Fitting a nanobody to a LysR-type helix-turn-helix domain

A protein surface that mixes hydrocarbon side chains, charges and exposed backbone poses a chemical problem: a binder gains by covering the greasy parts, but must repay each polar group it strips of water. The site here is such a surface, on an HTH lysR-type domain-containing protein from Gammaproteobacteria. Nothing has been tested at the bench, so all structures and effects on binding are a model's predictions.

Target sequence: MNKLRHMSLFAHIVESGSITAAAQSLDLSKSVVSQHLKSLEQDLGVTLLKRTTRRQSLTFAGKAFYEQCKVLNQTAQHAWHEAQ

Starting nanobody: QVQLQESGGGLVAAGGSLRLSCAASGNTRSINIMGWYRQAPGKERELVASISLSGITDYADSVKGRFTISRDNAKNTVYLAMASLKPEDTAVYYCAAIDISNLDADERNPDAWDYWGQGTQVTVSS

Predicted structure:
Amino acid sequence: MNKLRHMSLFAHIVESGSITAAAQSLDLSKSVVSQHLKSLEQDLGVTLLKRTTRRQSLTFAGKAFYEQCKVLNQTAQHAWHEAQ
Amino acid sequence: QVQLQESGGGLVAAGGSLRLSCAASGNTRSINIMGWYRQAPGKERELVASISLSGITDYADSVKGRFTISRDNAKNTVYLAMASLKPEDTAVYYCAAIDISNLDADERNPDAWDYWGQGTQVTVSS
Repeated sequence: MNKLRHMSLFAHIVESGSITAAAQSLDLSKSVVSQHLKSLEQDLGVTLLKRTTRRQSLTFAGKAFYEQCKVLNQTAQHAWHEAQ
Repeated sequence: QVQLQESGGGLVAAGGSLRLSCAASGNTRSINIMGWYRQAPGKERELVASISLSGITDYADSVKGRFTISRDNAKNTVYLAMASLKPEDTAVYYCAAIDISNLDADERNPDAWDYWGQGTQVTVSS
């Protein structure tokens, strides 16, 4: 269950476009969101985001993982709509 | 491989309204943040408004309360509803987008935007 929550959060962070925007939408601090990202990378054993001089970029693994996290969220959303 | 096409520009009287549209085509799955820049004669390009895939918006102070950005993710289209237009809003308006793989980009820096449209002229007569 913890893994599913982290996957859903990762998709939201990516789709918000920034860690700050994601933090605001979740009513969390930027540092808490960053820590969740670091914890996720540690659990997976891969780097998902790579720092550049002016932004962060998804690594190849990060982009692939995001596509699966997006499918997870869409499937969950669909299941809720179908049950109603 | 992402193309952006603006429409809806034109001449409008001060106090009037316009609605700009920008349709994305090509590899639209690559798009996260979409937005509008404008460039008035003799001035640098400036961010007008932006909207993320998740719907989070930002606006320039000069347009807050008068302009509204929205998007239809199914149509890969972003809109800028402009109300209470002033002669100072006269500019070329550019649609722009940031690639989904790039996070924490400085949206107010034109160099951070990966894809650009050709621009549409908005002229507000006094």

Residues are numbered sequentially along each chain, without an antibody numbering scheme. Every swap is in the binder, and each mutant is made from and compared with the working design, the best one so far.

Q: What does D58K/A112G do?

A: Predicted binding is about the same, and the starting nanobody remains the working design. Binder position 58, in CDR2, has no lasting contact with either charge. In CDR3, G112 keeps the hydrogen bond that A112 makes to target R55, a backbone bond that needs no side chain.

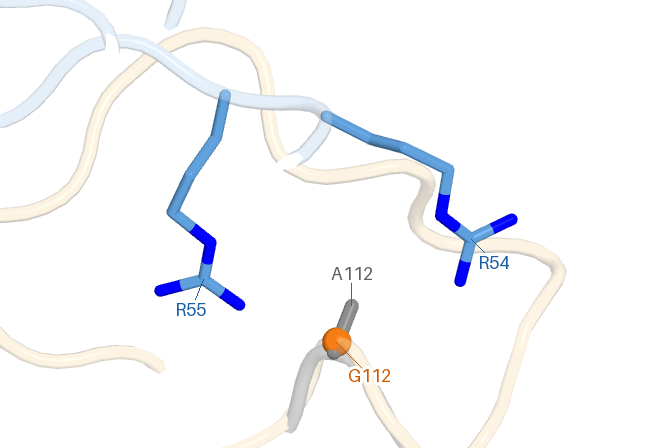
A112G beside target R54 and R55, with the old side chain gray, the new one orange and target residues blue. Each close-up shows one of several predicted models, with close polar atoms joined by dashes; the discussion ignores those that don't recur across predictions.

Q: How does L53R/L103P fare?

A: It is a far poorer predicted binder, and the model cannot place it reliably. In the working design, L53 of CDR2 rests on target E15, while L103 of CDR3 lies against target I13, G17 and L49 and pairs its backbone with target Q56. Proline lacks a backbone NH and might disrupt that pairing, though L53R could share the blame.

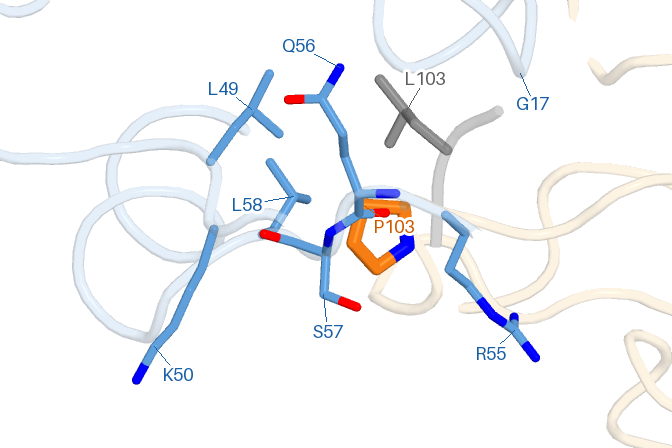
L103P overlaid on the earlier pose, near target G17, L49 and Q56.

Q: What comes of D104R/A105N/D106E?

A: The modelled interaction hardly changes, and these CDR3 swaps are not kept. Binder R104 retains the backbone bond to target G17, but gives up aspartate's contact with target S18 and hydrogen bonds to target I19 and Q56. Binder S54 also loses its bond to target S16. In exchange, N105 bonds to the backbone of target R54, and E106 bonds to target T20 and forms a salt bridge with target K30. These gains, at positions that previously did little, may offset the losses.

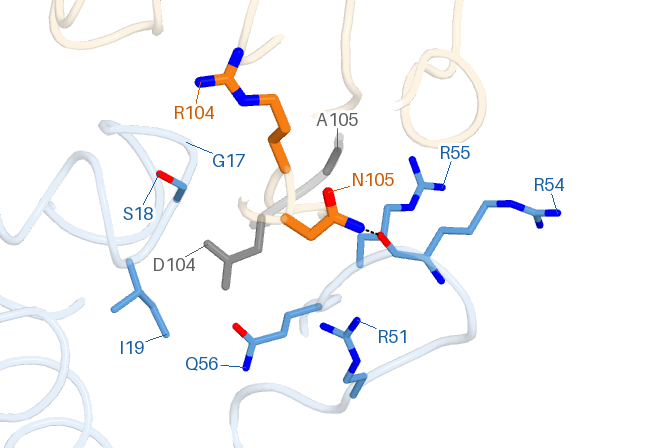
D104R/A105N with target G17, S18, I19, R54 and Q56.

Q: What is the effect of L53S/I56T/L103F?

A: It is predicted to diminish binding. In CDR2, S53 hydrogen-bonds to target E15 without leucine's packing, and T56 touches target A21 but no longer target S16. Binder F103 spreads further than leucine, adding target V14, S18 and I19. Either the rigid ring fits less comfortably despite its reach, or the CDR2 losses outweigh it.

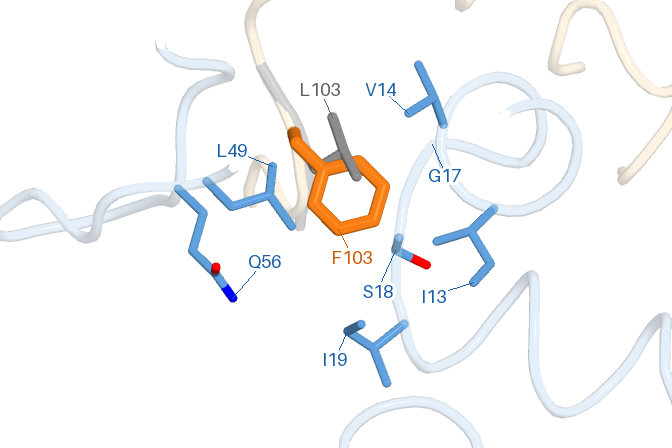
L103F among target I13, V14, G17, S18, I19, L49 and Q56.

Q: And L103H/D104E?

A: The pair is computed to be highly unfavorable, with no trustworthy bound structure. Histidine brings polar nitrogens to the spot where leucine meets target I13 and L49. Glutamate keeps aspartate's charge, but its extra length may misalign the hydrogen bonds to target I19 and Q56.

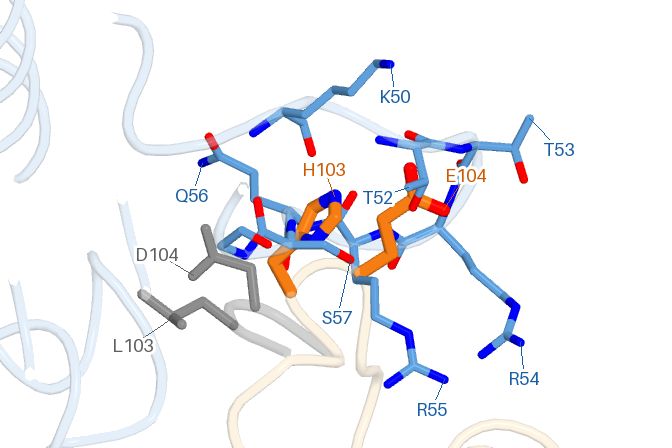
L103H/D104E overlaid on the earlier pose, near target R55, Q56, S57 and L58.

Q: What happens with N32H/I56W?

A: The modelled interaction gets much weaker, and the binder's placement becomes uncertain. Before the swaps, N32 of CDR1 hydrogen-bonds to the backbone of target V14, and binder I56 lies on target S16 and A21. Both replacements are larger rings, which may not fit these contacts.

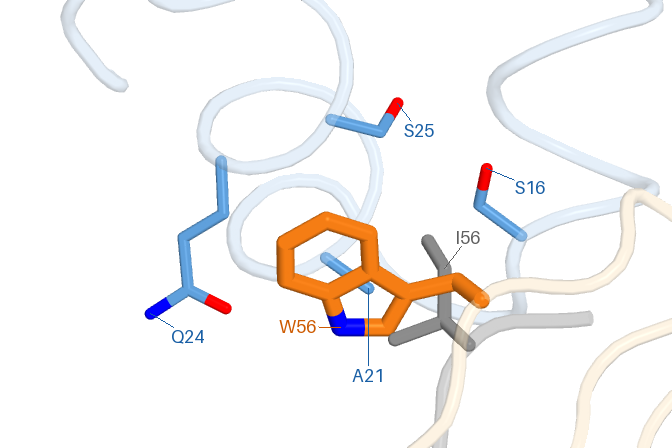
I56W beside target S16, A21, Q24 and S25.

Q: How does S54L/S101K compare?

A: It is predicted to diminish binding sharply, leaving no dependable pose. Binder S54, in CDR2, sits close enough to hydrogen-bond with target E15 and S16, so leucine may crowd that spot. Binder S101, in CDR3, pairs backbones with target L58, and the effect of lysine there cannot be separated out.

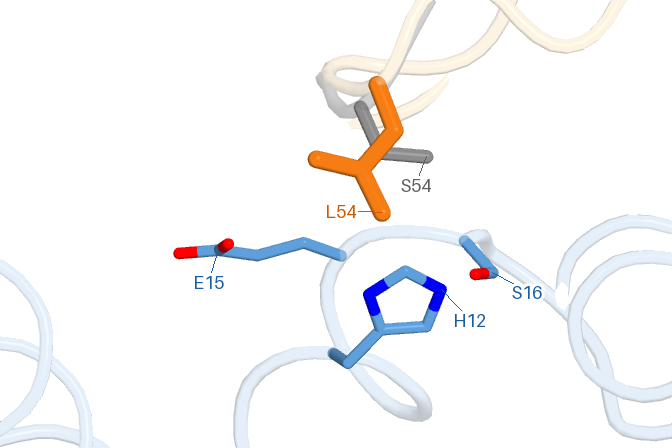
S54L beside target H12, E15 and S16.

Q: What about I98L/L103K?

A: This mutant is a much poorer predicted binder, with no settled position on the target. Binder I98 has no persistent target contact, so suspicion falls on K103, which would put a charge against nonpolar target I13 and L49. An effect of L98 on the shape of CDR3 remains possible.

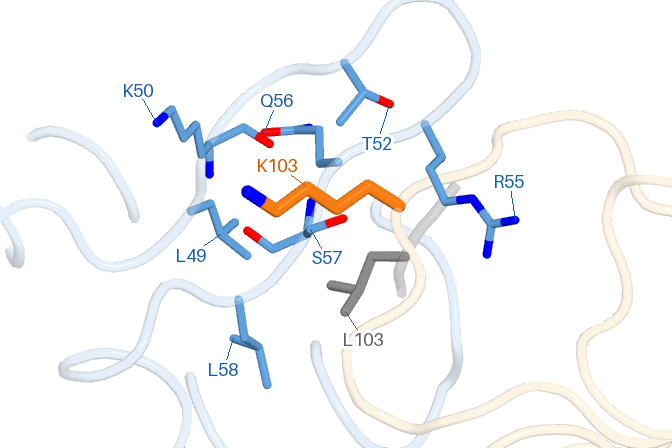
L103K overlaid on the earlier pose, near target L49, Q56 and L58.

Q: What does S52Y/I56F/I100N bring?

A: The combination is computed to be very unfavorable, and its contacts cannot be read reliably. In the working design, S52 bonds to the backbone of target E15, I56 covers target S16 and A21, and I100 leans on target V14 and Y66. The new rings could crowd CDR2, while asparagine is probably a poor substitute in a hydrophobic contact.

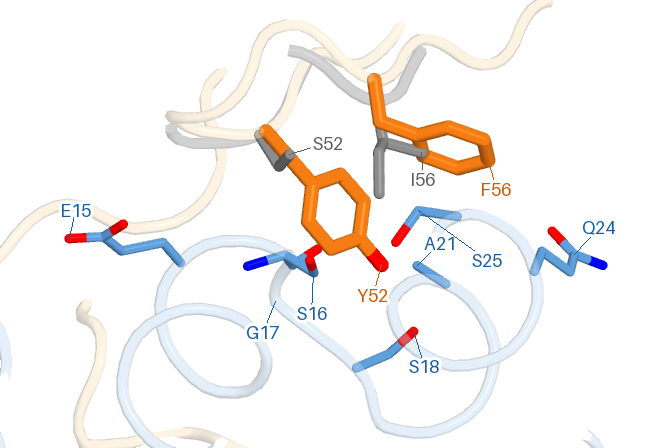
S52Y/I56F overlaid on the earlier pose, near target E15, S16, A21 and S25.

Q: Where does S54D/A105V lead?

A: The modelled interaction gets far weaker, and no convincing complex emerges. Aspartate at binder position 54 would sit beside target E15, where serine is hydrogen-bonded, so charge repulsion is plausible. Binder A105 only grazes target R54 and R55, but valine there may also contribute.

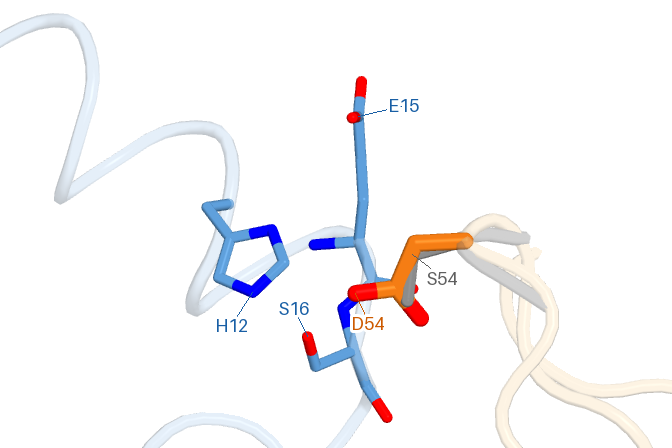
S54D overlaid on the earlier pose, near target H12, E15 and S16.

Q: How does S52L/L53N/S101Y turn out?

A: It is computed to be roughly neutral, and the working design stays. CDR2 loosens, as binder positions 52, 53 and 54 lose their hydrogen bonds to the backbone of target E15. Meanwhile Y101 keeps its pairing with target L58, lies against target K63 and Y66, and bonds to target E67. Other CDR3 residues pick up target V14 and R54, so one loop seems to make up for the other.

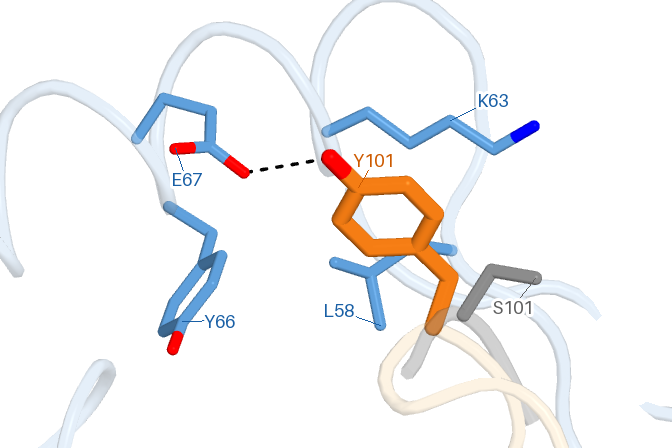
S101Y with target L58, K63, Y66 and E67.

Q: What follows from S54A/L103M/D104N?

A: It is predicted to boost binding and becomes the working design. Binder A54 keeps its backbone pairing with target E15 while shedding serine's other hydrogen bonds. M103 preserves leucine's contacts and adds packing against target V14, S18 and Q56, perhaps because a flexible, unbranched chain molds well to this patch. N104 keeps aspartate's hydrogen bonds without the charge and settles against target Q56. Elsewhere, binder I56 reaches target S25, and binder N102 loses its bond to target S57. No single swap can take the credit.

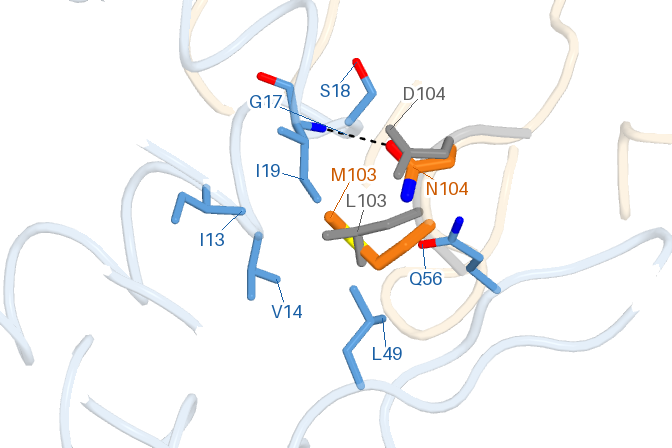
L103M/D104N among target I13, V14, G17, S18, I19, L49 and Q56.

Q: What does A54R/M103Q/A105Q do?

A: It gives a far poorer predicted binder, despite new polar contacts. The binder's R54 forms a salt bridge with target E15 and bonds to target H12, and its Q105 bonds to target T20. However, the backbone pairing with target E15 disappears, Q103 no longer covers target I13, G17 or S18, and binder N104 loses its bonds to target I19 and Q56. The new bonds apparently cannot repay the loss of that close fit.

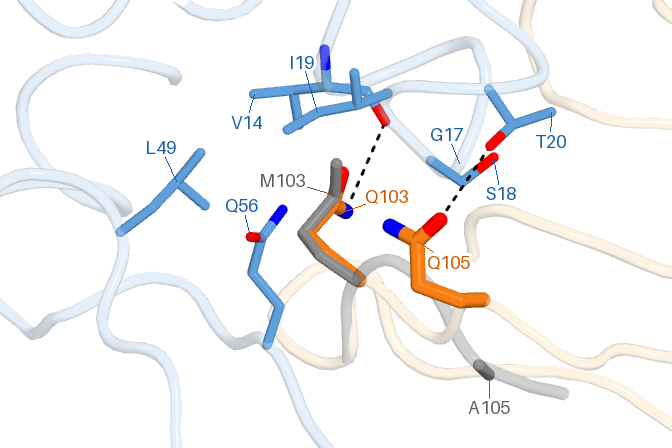
M103Q/A105Q with target V14, T20, L49 and Q56.

Q: And R29K/M103N/N104T?

A: These swaps are computed to be strongly unfavorable, and the mutant has no reliable pose. Lysine retains the charge that R29 of CDR1 uses to pair with target E67. Likelier causes are N103, short and polar where methionine covers a greasy patch, and T104, which may not reach asparagine's partners, target I19 and Q56.

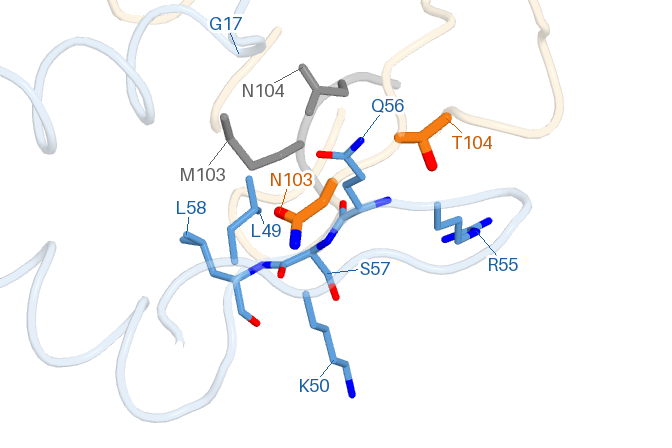
M103N/N104T overlaid on the earlier pose, near target G17, L49 and Q56.

Q: How does I100N/M103N/D111Q fare?

A: The modelled interaction gets much weaker, leaving the bound arrangement unclear. Binder D111 only brushes target R55, whereas I100 and M103 together cover target I13, V14, L49 and Y66. Replacing both with amides probably leaves that surface without a hydrophobic partner.

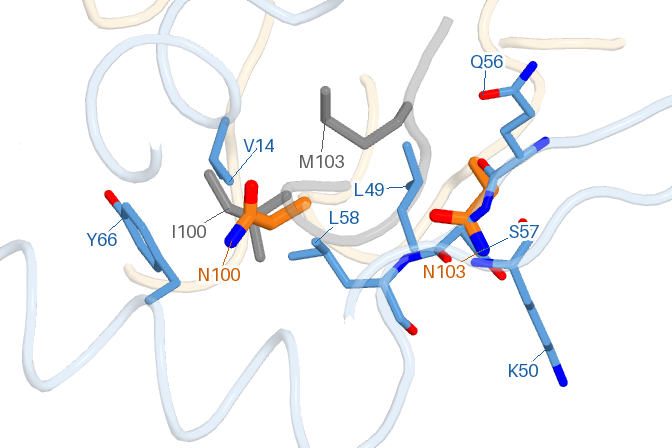
I100N/M103N overlaid on the earlier pose, near target V14, L49, L58 and Y66.

Q: What is the effect of S52V/N104Y?

A: It is predicted to diminish binding greatly, and the model finds no secure fit. Valine lacks the hydroxyl that binder S52 offers to the backbone of target E15, and tyrosine is unlikely to reproduce the bonds from N104 to target I19 and Q56. Earlier mutants tolerate such losses, but they gain contacts elsewhere.

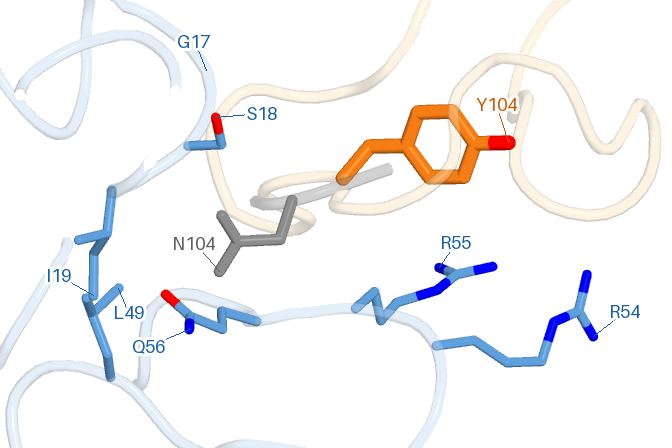
N104Y beside target G17, S18, I19 and Q56.

Q: What happens with S101A/N102R?

A: The mutant is a better predicted binder, and both swaps enter the working design. Binder A101 keeps the backbone pairing with target L58 and now touches target K63. R102 replaces an asparagine that scarcely meets the target and brings a positive charge near target R55, which would ordinarily repel it. The contacts do not fully explain the gain.

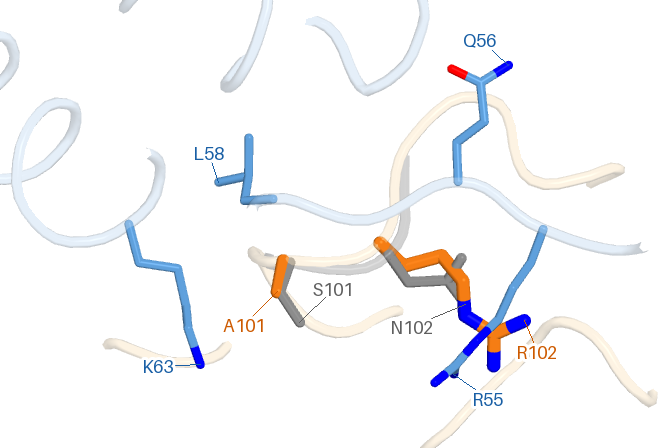
S101A/N102R with target R55, Q56, L58 and K63.

Q: What about S52N/A112N?

A: The pair is computed to be very unfavorable and is not kept. The hydrogen bond from binder position 52 moves from the backbone of target E15 to that of target S16, and binder I56 leaves target S25. Binder position 112 has no lasting contact before or after. A shift of CDR2 may matter, but these modest changes hardly account for so large a drop.

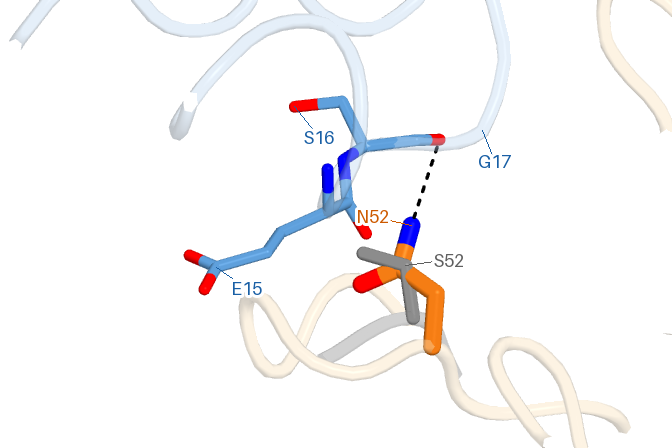
S52N beside target E15, S16 and G17.

The best design overall carries S54A/S101A/N102R/L103M/D104N. It is a far better predicted binder than the start, although confidence in its modelled interface is only moderate.

Final nanobody: QVQLQESGGGLVAAGGSLRLSCAASGNTRSINIMGWYRQAPGKERELVASISLAGITDYADSVKGRFTISRDNAKNTVYLAMASLKPEDTAVYYCAAIDIARMNADERNPDAWDYWGQGTQVTVSS

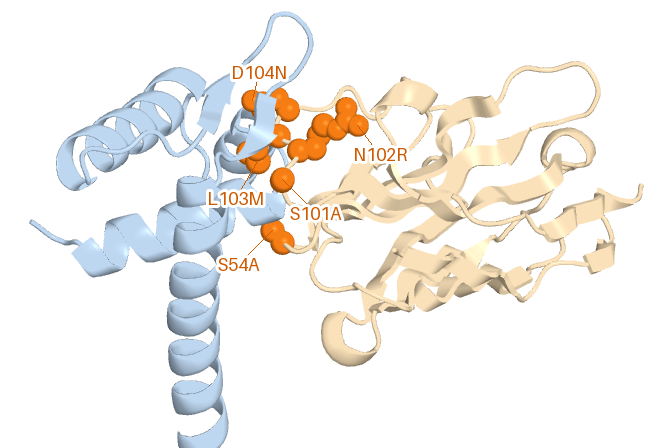
The final complex, with the target pale blue, the binder pale orange and side chains that differ from the start as orange spheres.

The predictions favor a binder whose CDR3 pairs with the target's backbone, through binder position 101 to target L58, 103 to target Q56 and 104 to target G17. At 103 they favor a flexible hydrophobic side chain such as methionine over target I13, V14 and L49, with binder I100 covering target V14 and Y66. Asparagine suits 104, where it bonds to target I19 and Q56. Alanine at 101 and arginine at 102 are supported only as a pair.

Around target E15 and S16, the predictions favor small binder residues, serine at 52 and alanine at 54, supported by nonpolar L53 and I56 and by the bond from binder N32 to the backbone of target V14. They argue against proline or polar and charged residues at 103, asparagine at 100, bulk or charge at 54, and aromatic rings at 56, though each warning comes from combined swaps. Extra contacts alone do not ensure better predicted binding, and the mutants that improve preserve both the backbone pairing and the hydrophobic cover.